The starting design was a 68-residue minibinder that sat against the β-strands of its target, a DUF4286 domain-containing protein from Flavobacterium. All structures and binding outcomes described here were computed, and none was measured in an experiment.

Target sequence: MIIYNVTSNVDNTIQEKWMAWMMEDHIPKIMEIGKFYKIKIVKVLTDHHDEGTTTYSVQYFADSREKLNEYYNDHSPKLRAESAGLFGDKVLQFRTELEIIQEFKSV

Starting binder sequence: MPEFIDAIYDLFLELLEEEGLLDLFDPEKVFAEIREEAGDDEEALKRYVRKYVNFLARKRPFLPPDRR

Modelled complex:
Amino acid sequence: MIIYNVTSNVDNTIQEKWMAWMMEDHIPKIMEIGKFYKIKIVKVLTDHHDEGTTTYSVQYFADSREKLNEYYNDHSPKLRAESAGLFGDKVLQFRTELEIIQEFKSV
Amino acid sequence: MPEFIDAIYDLFLELLEEEGLLDLFDPEKVFAEIREEAGDDEEALKRYVRKYVNFLARKRPFLPPDRR
Repeated sequence: MIIYNVTSNVDNTIQEKWMAWMMEDHIPKIMEIGKFYKIKIVKVLTDHHDEGTTTYSVQYFADSREKLNEYYNDHSPKLRAESAGLFGDKVLQFRTELEIIQEFKSV
Repeated sequence: MPEFIDAIYDLFLELLEEEGLLDLFDPEKVFAEIREEAGDDEEALKRYVRKYVNFLARKRPFLPPDRR
């Protein structure tokens, strides 16, 4: 199982607009594509340099490499272009992949 | 046609090297993503690259959890 992680540095002047778009349009649309079984959005709390930006991590959980590759090939370019068109350089993104080795849950 | 693109890529590498970031990820892959997002306007792409390297240097989104 693979996590496609997008770290987003969001200018505070558009943060509320970006969050509303993420919650109401972008993430729901990506979930409906059917390549991810879970999506988490988290705020990065350890950033002491709030120089007018807020940093988020959006984690897209795929069951397999094949599912993630389908997303990359068939959907990702259009979705990235949409985000860039709306926010330009006020949202900067760095993308990483994480493999889930093991998940532990408390009772 | 793409002469300023190559020059801005060299700028990207130089800025990454100055910040000690050059060997931490694939710079060609990241630069291609930057170009998709910023477009091929020379001044816009330069501003984006400088802003982007500052983001990587200050936020370190590729570092292991041990945050040094």

Binder helix 3 supplied most of the interface. Its Y48, K51, Y52, F55 and L56 lay along the target stretch from D89 to F94, and binder F25, P61 and F62 also gathered around F94. From binder helix 2, E33 and E37 formed salt bridges with target R95, and E36 with target R80. Each variant was made from the best design so far, called the template, and compared with it.

## Variant 1: N54R

With N54R introduced, the predicted affinity for the target fell. Binder N54, in helix 3, had no steady partner on the target, whereas the arginine formed a salt bridge with target E51. That contact did not explain the decline, but it showed that an added charge pair need not help. The starting design remained the template.

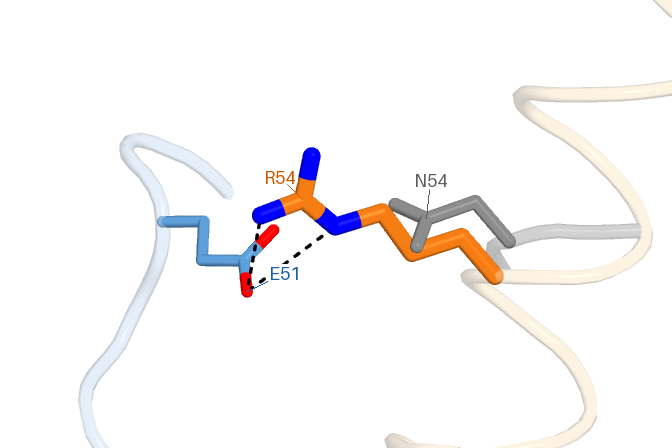
N54R beside target E51, with the old side chain in gray, the new one in orange and the target residue in blue. The close-ups each come from a single predicted structure, whose polar contacts are dashed; a bond that most other predictions lack is treated as absent in the text.

## Variant 2: A44L

In the calculations, A44L appeared to compromise binding severely. The alanine, in binder helix 3, made no lasting target contact, yet with leucine the binder could not be placed reliably. The larger side chain may have disturbed the binder's own packing, though the contacts gave no evidence of a cause. The mutation was dropped.

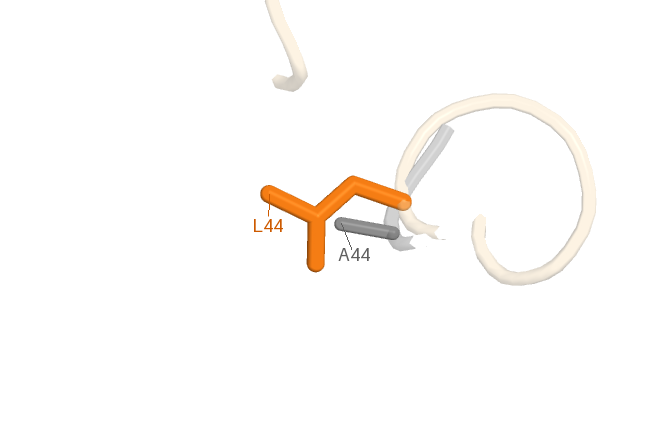
A44L in close-up, with no target residue near enough to be drawn.

## Variant 3: K59A

K59A left the template as much the better predicted binder. The helix 3 lysine only grazed target N9, T53 and T55, and alanine kept none of these contacts. The binder shifted, its R58 trading a salt bridge with target E51 for one with D50. A lightly engaged side chain may therefore have helped to set the binder's position.

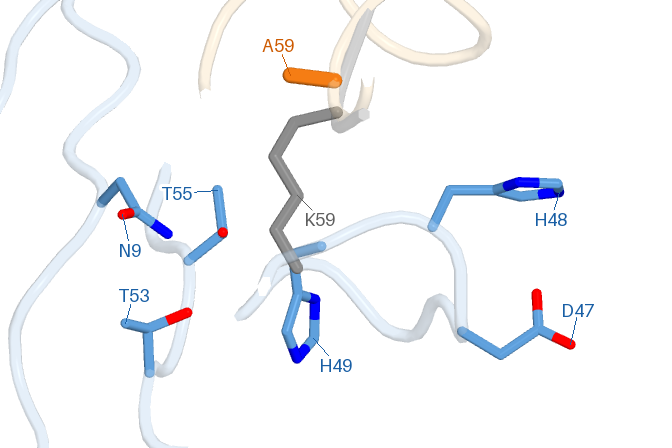
K59A with target N9, D47, H48, H49, T53 and T55.

## Variant 4: E33R+K59H

Versus the template, E33R+K59H was predicted to bind worse. In binder helix 2, the charge reversal removed the salt bridge to target R95 and put a positive charge near target R80. Binder H59 hydrogen-bonded to target T55, and the binder moved. Charge repulsion was a plausible cost, but the two mutations could not be judged separately, and neither was kept.

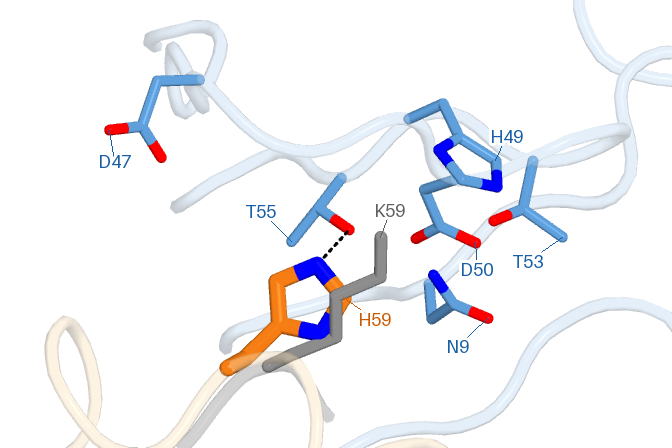
K59H with target N9, D47, H49, D50, T53 and T55.

## Variant 5: D66P

The computed verdict on D66P was reduced binding. Neither aspartate nor proline held a target contact from this position in the binder's C-terminal loop, although binder R58 gained a hydrogen bond to the backbone of target H49. The contacts left the loss unexplained, and the template was unchanged.

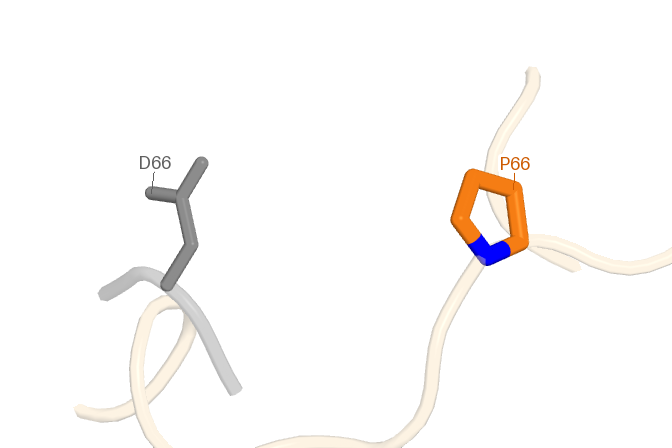
D66P, with the old binder overlaid on the new placement and no target residue near enough to be drawn.

## Variant 6: K51R

In this binder, K51R sharply reduced predicted binding. The helix 3 lysine had rested against target D89 and L92, engaging D89 through both a salt bridge and a hydrogen bond to its backbone. With arginine, no convincing bound arrangement emerged. Since the charge was preserved, the site probably depended on lysine's reach and compact tip. Lysine was retained.

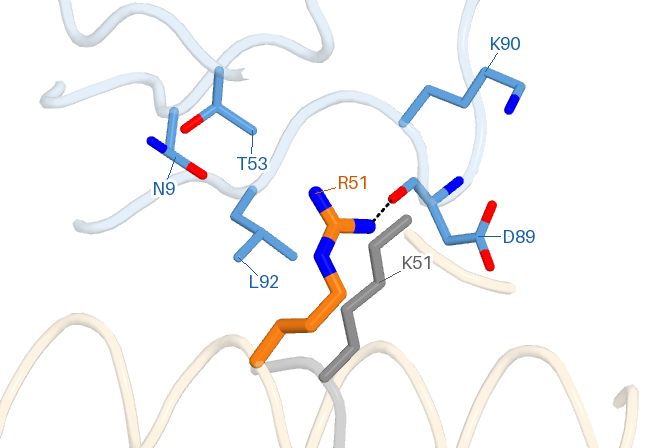
K51R with target N9, T53, D89, K90 and L92.

## Variant 7: F55A

With F55A introduced, modelled affinity fell steeply. From binder helix 3, the phenylalanine had covered target N9, L92, Q93 and F94, and the alanine variant found no dependable position on the target. A methyl group presumably could not fill the space left by the ring, so the template stood.

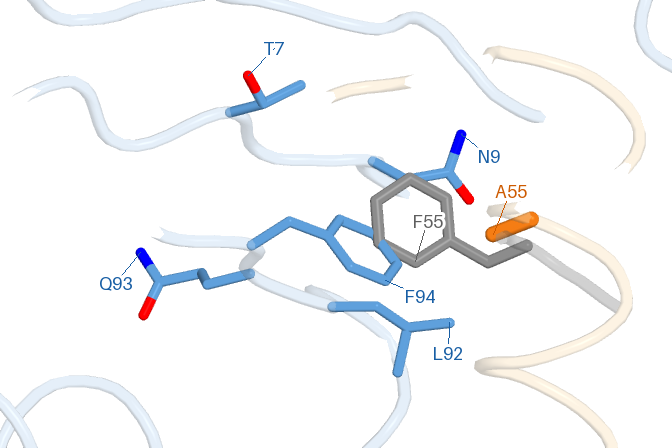
F55A with target T7, N9, L92, Q93 and F94.

## Variant 8: K59L

By prediction, K59L appeared to compromise binding badly. Leucine leaned on target T7 in place of lysine's light contacts with N9, T53 and T55. The binder shifted, and its R47 paired with target D89. Hydrophobic bulk seemed a poor substitute for a long, charged side chain beside this polar patch, and the mutation was discarded.

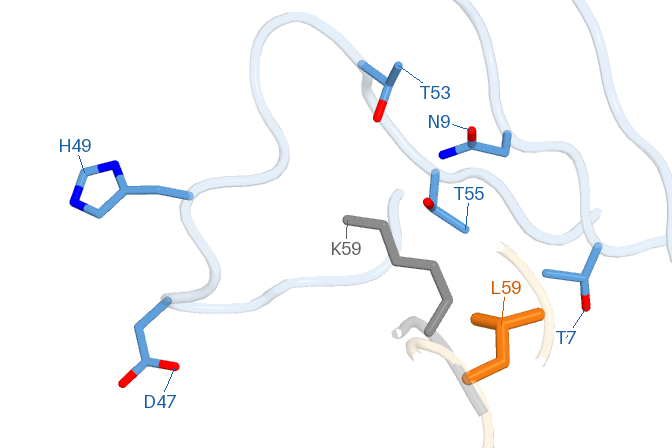
K59L with target T7, N9, D47, H49, T53 and T55.

## Variant 9: E33Q+D66P

With E33Q+D66P, the template remained the better predicted binder. Binder Q33 merely brushed target R95, where glutamate had formed a salt bridge, and binder P66 found no steady partner. As the binder moved, its Y48 and K51 lost their packing against target L92. This loosening may have mattered, but D66P had also done worse alone, so E33Q could not be singled out.

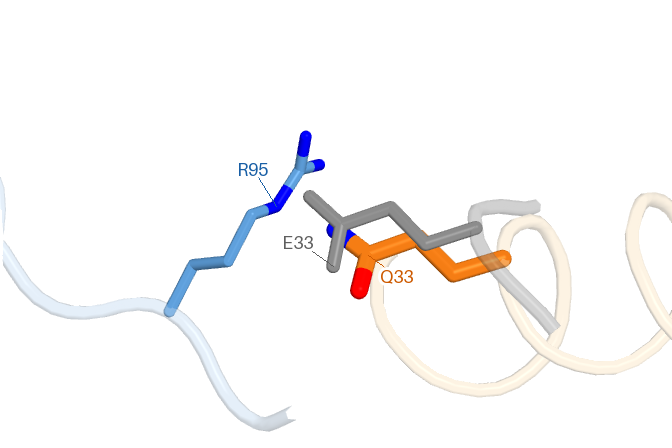
E33Q beside target R95.

## Variant 10: F55M

Versus the template, F55M was expected to bind far worse. The ring's contacts with target N9 and L92 through F94 gave way to a complex that could not be modelled with confidence. Methionine is sizeable and hydrophobic but flexible, which suggested that the site needed a flat, rigid shape too. Phenylalanine stayed.

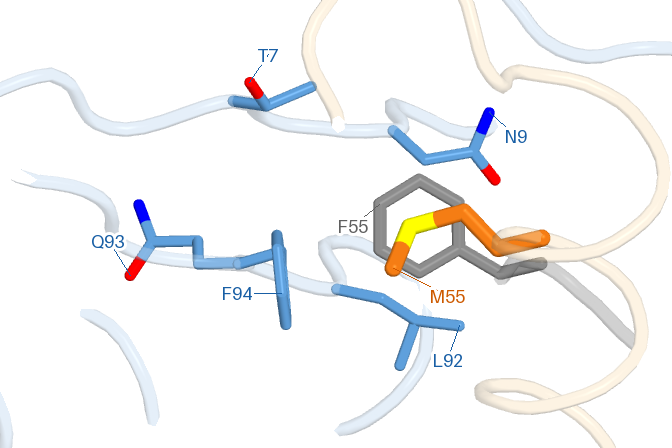
F55M with target T7, N9, L92, Q93 and F94.

## Variant 11: K51R+P65F

The predicted verdict on K51R+P65F was greatly reduced binding. Binder R51 still reached target L92 and the backbone of D89, but lacked the salt bridge. In the binder's loop, F65 made no steady target contact, like the proline before it. Binder F25 also left target F94, and binder E33 lost its bridge to target R95. K51R alone had been very costly, making it the likelier cause. Neither mutation was carried forward.

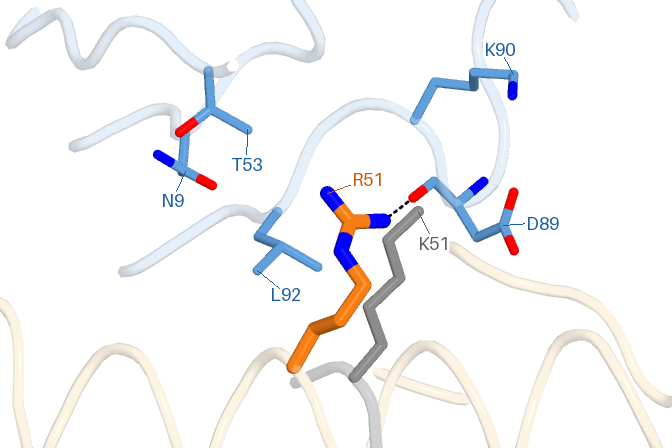
K51R among target N9, T53, D89, K90 and L92.

## Variant 12: Y52S+F55Y

In this binder, Y52S+F55Y greatly reduced computed binding. Both helix 3 residues had lain against target L92 and Q93, with Y52 hydrogen-bonding to the Q93 backbone, and the variant could not be positioned reliably. Serine was probably too short to replace tyrosine, while the added hydroxyl at binder position 55 may have lacked room or a partner. Either could have been responsible, and both were dropped.

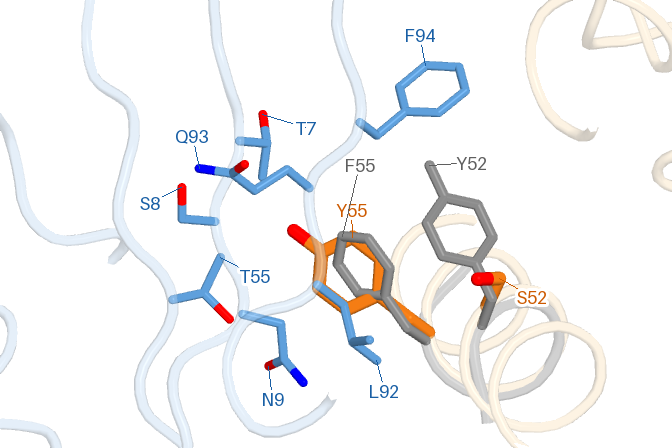
Y52S+F55Y overlaid on the earlier design's placement, with target T7, S8, N9, T55, L92, Q93 and F94.

## Variant 13: E33Q+P65F

With E33Q+P65F introduced, predicted affinity rose. Binder Q33 gave up the salt bridge but lay against target R95, hydrogen-bonding to it and to the backbone of target Q93. An amide can both donate and accept hydrogen bonds, which may have suited these partners. In the binder's loop, F65 now met target F94, L63 settled against target T7, and the P64 backbone bonded to target T96.

Each mutation had appeared earlier in a losing pair and neither was tried alone, so the credit belonged to the combination. This variant became the template.

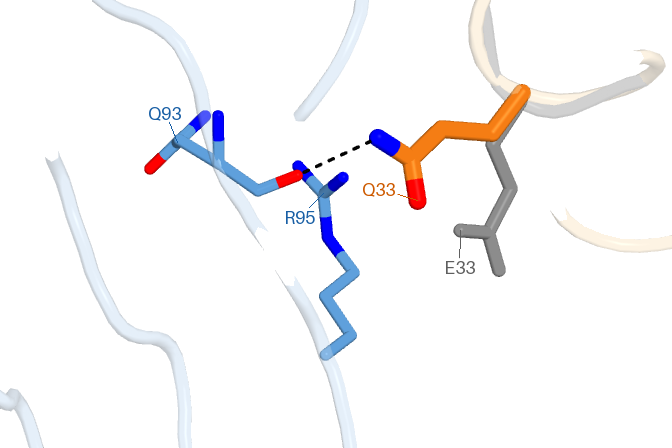
E33Q with target Q93 and R95.

## Variant 14: P64I

In the model, P64I appeared to boost binding. Isoleucine preserved this loop position's backbone hydrogen bond and packing with target T96, and extended to target L98. Binder R58 also gained a salt bridge with target D50, while binder K59 and F62 met target D47. The hydrophobic contact with L98 plausibly secured the loop, and P64I joined the template.

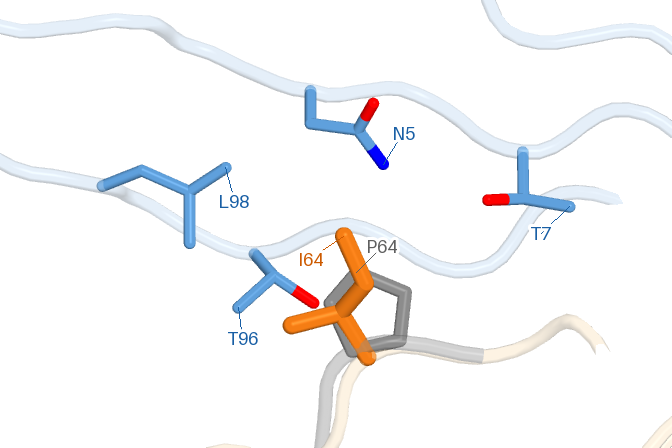
P64I with target N5, T7, T96 and L98.

## Variant 15: F55L

F55L left the template as by far the stronger predicted binder. Leucine still touched target N9 and L92 but no longer reached Q93 or F94, and binder Y48 slipped off target L92. Together with alanine and methionine, this suggested that the full breadth of the phenyl ring was needed to span the site.

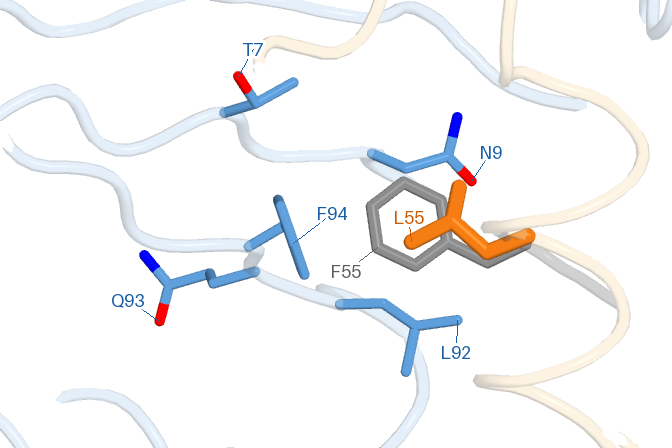
F55L with target T7, N9, L92, Q93 and F94.

## Variant 16: I64V

Versus the template, I64V was predicted to bind far worse. Valine is only one carbon smaller, yet this loop residue lost its packing with target T96 and L98 along with its backbone hydrogen bond to T96. Side-chain fit may have been holding the backbone in place for that bond. Isoleucine was kept.

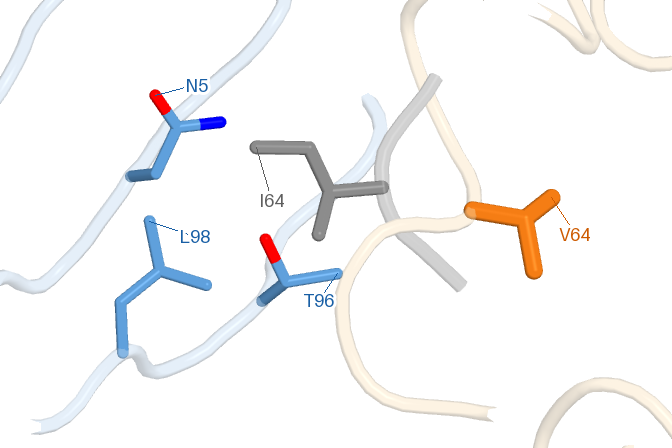
I64V with target N5, T96 and L98.

## Variant 17: L63M+F65Y

The modelled verdict on L63M+F65Y was much weaker binding. In the binder's loop, L63 had rested on target T7 and F94, and F65 on F94, but neither replacement held a target contact. The binder shifted, and its Y48 and K51 came off target L92. Methionine's flexibility or tyrosine's polar hydroxyl could have unseated the loop. The pair was not adopted.

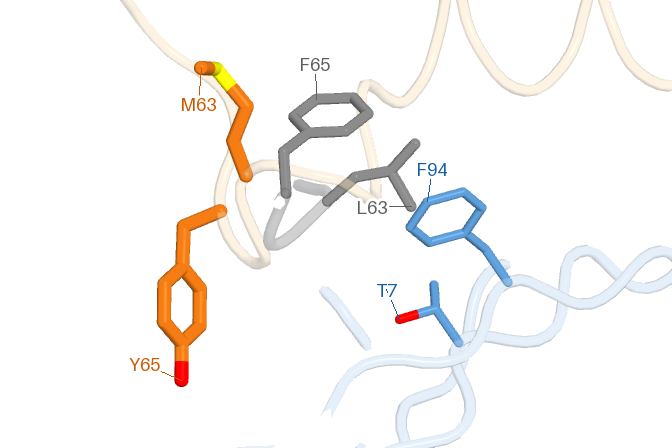
L63M+F65Y with target T7 and F94.

## Variant 18: D66P

In this binder, D66P boosted predicted binding. The loop aspartate had only skimmed target T96, whereas proline nestled against target F94. Binder K59 and F62 left target D47, with K59 now touching target N9 and hydrogen-bonding to T53.

The same mutation had done worse in the starting design. Proline restricts the backbone, and perhaps that paid off only once the neighbouring loop residues were seated on the target. This time it was carried forward.

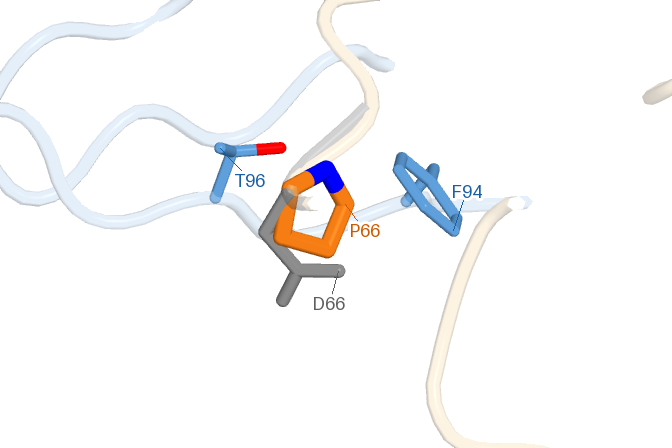
D66P with target F94 and T96.

## The final design and what the target favored

The best design overall carried E33Q+P64I+F65 and P66 substitutions, in full E33Q+P64I+P65F+D66P. It was predicted to bind far better than the start, and its interface was modelled with confidence.

Final binder sequence: MPEFIDAIYDLFLELLEEEGLLDLFDPEKVFAQIREEAGDDEEALKRYVRKYVNFLARKRPFLIFPRR

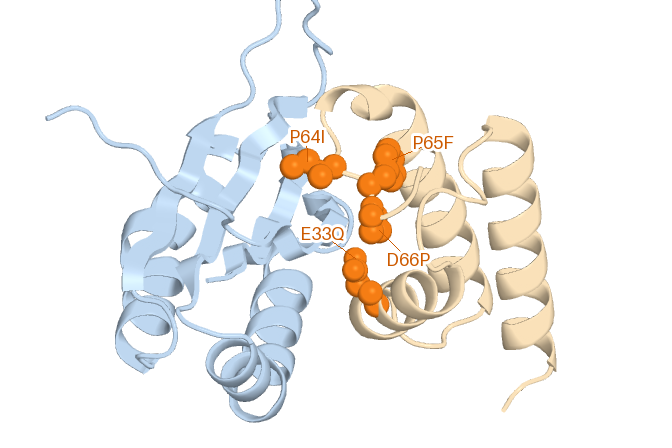
The whole final complex, with the target in pale blue, the binder in pale orange and the side chains changed from the start as orange spheres.

The predictions favored keeping the core of binder helix 3: phenylalanine at 55 across target N9 and L92 through F94, lysine at 51 against target D89, and lysine at 59 beside target N9 and T53. Binder Y48 and Y52 flanked this core, though neither was tested alone. In binder helix 2, E36 and E37 continued to pair with target arginines, and glutamine at 33 was favored in company with P65F.

In the binder's C-terminal loop, the predictions favored closely fitted hydrophobic residues: L63, F65 and P66 around target F94, and I64 reaching target L98 while its backbone bonded to T96. Proline at 66 was favored only with that loop already engaged.

They disfavored smaller or more flexible replacements for binder F55, alanine or leucine at 59, leucine at 44 and arginine at 54. Even the conservative K51R and I64V were predicted to be very costly, suggesting that this target required the right shape and reach as well as the right charge or hydrophobicity.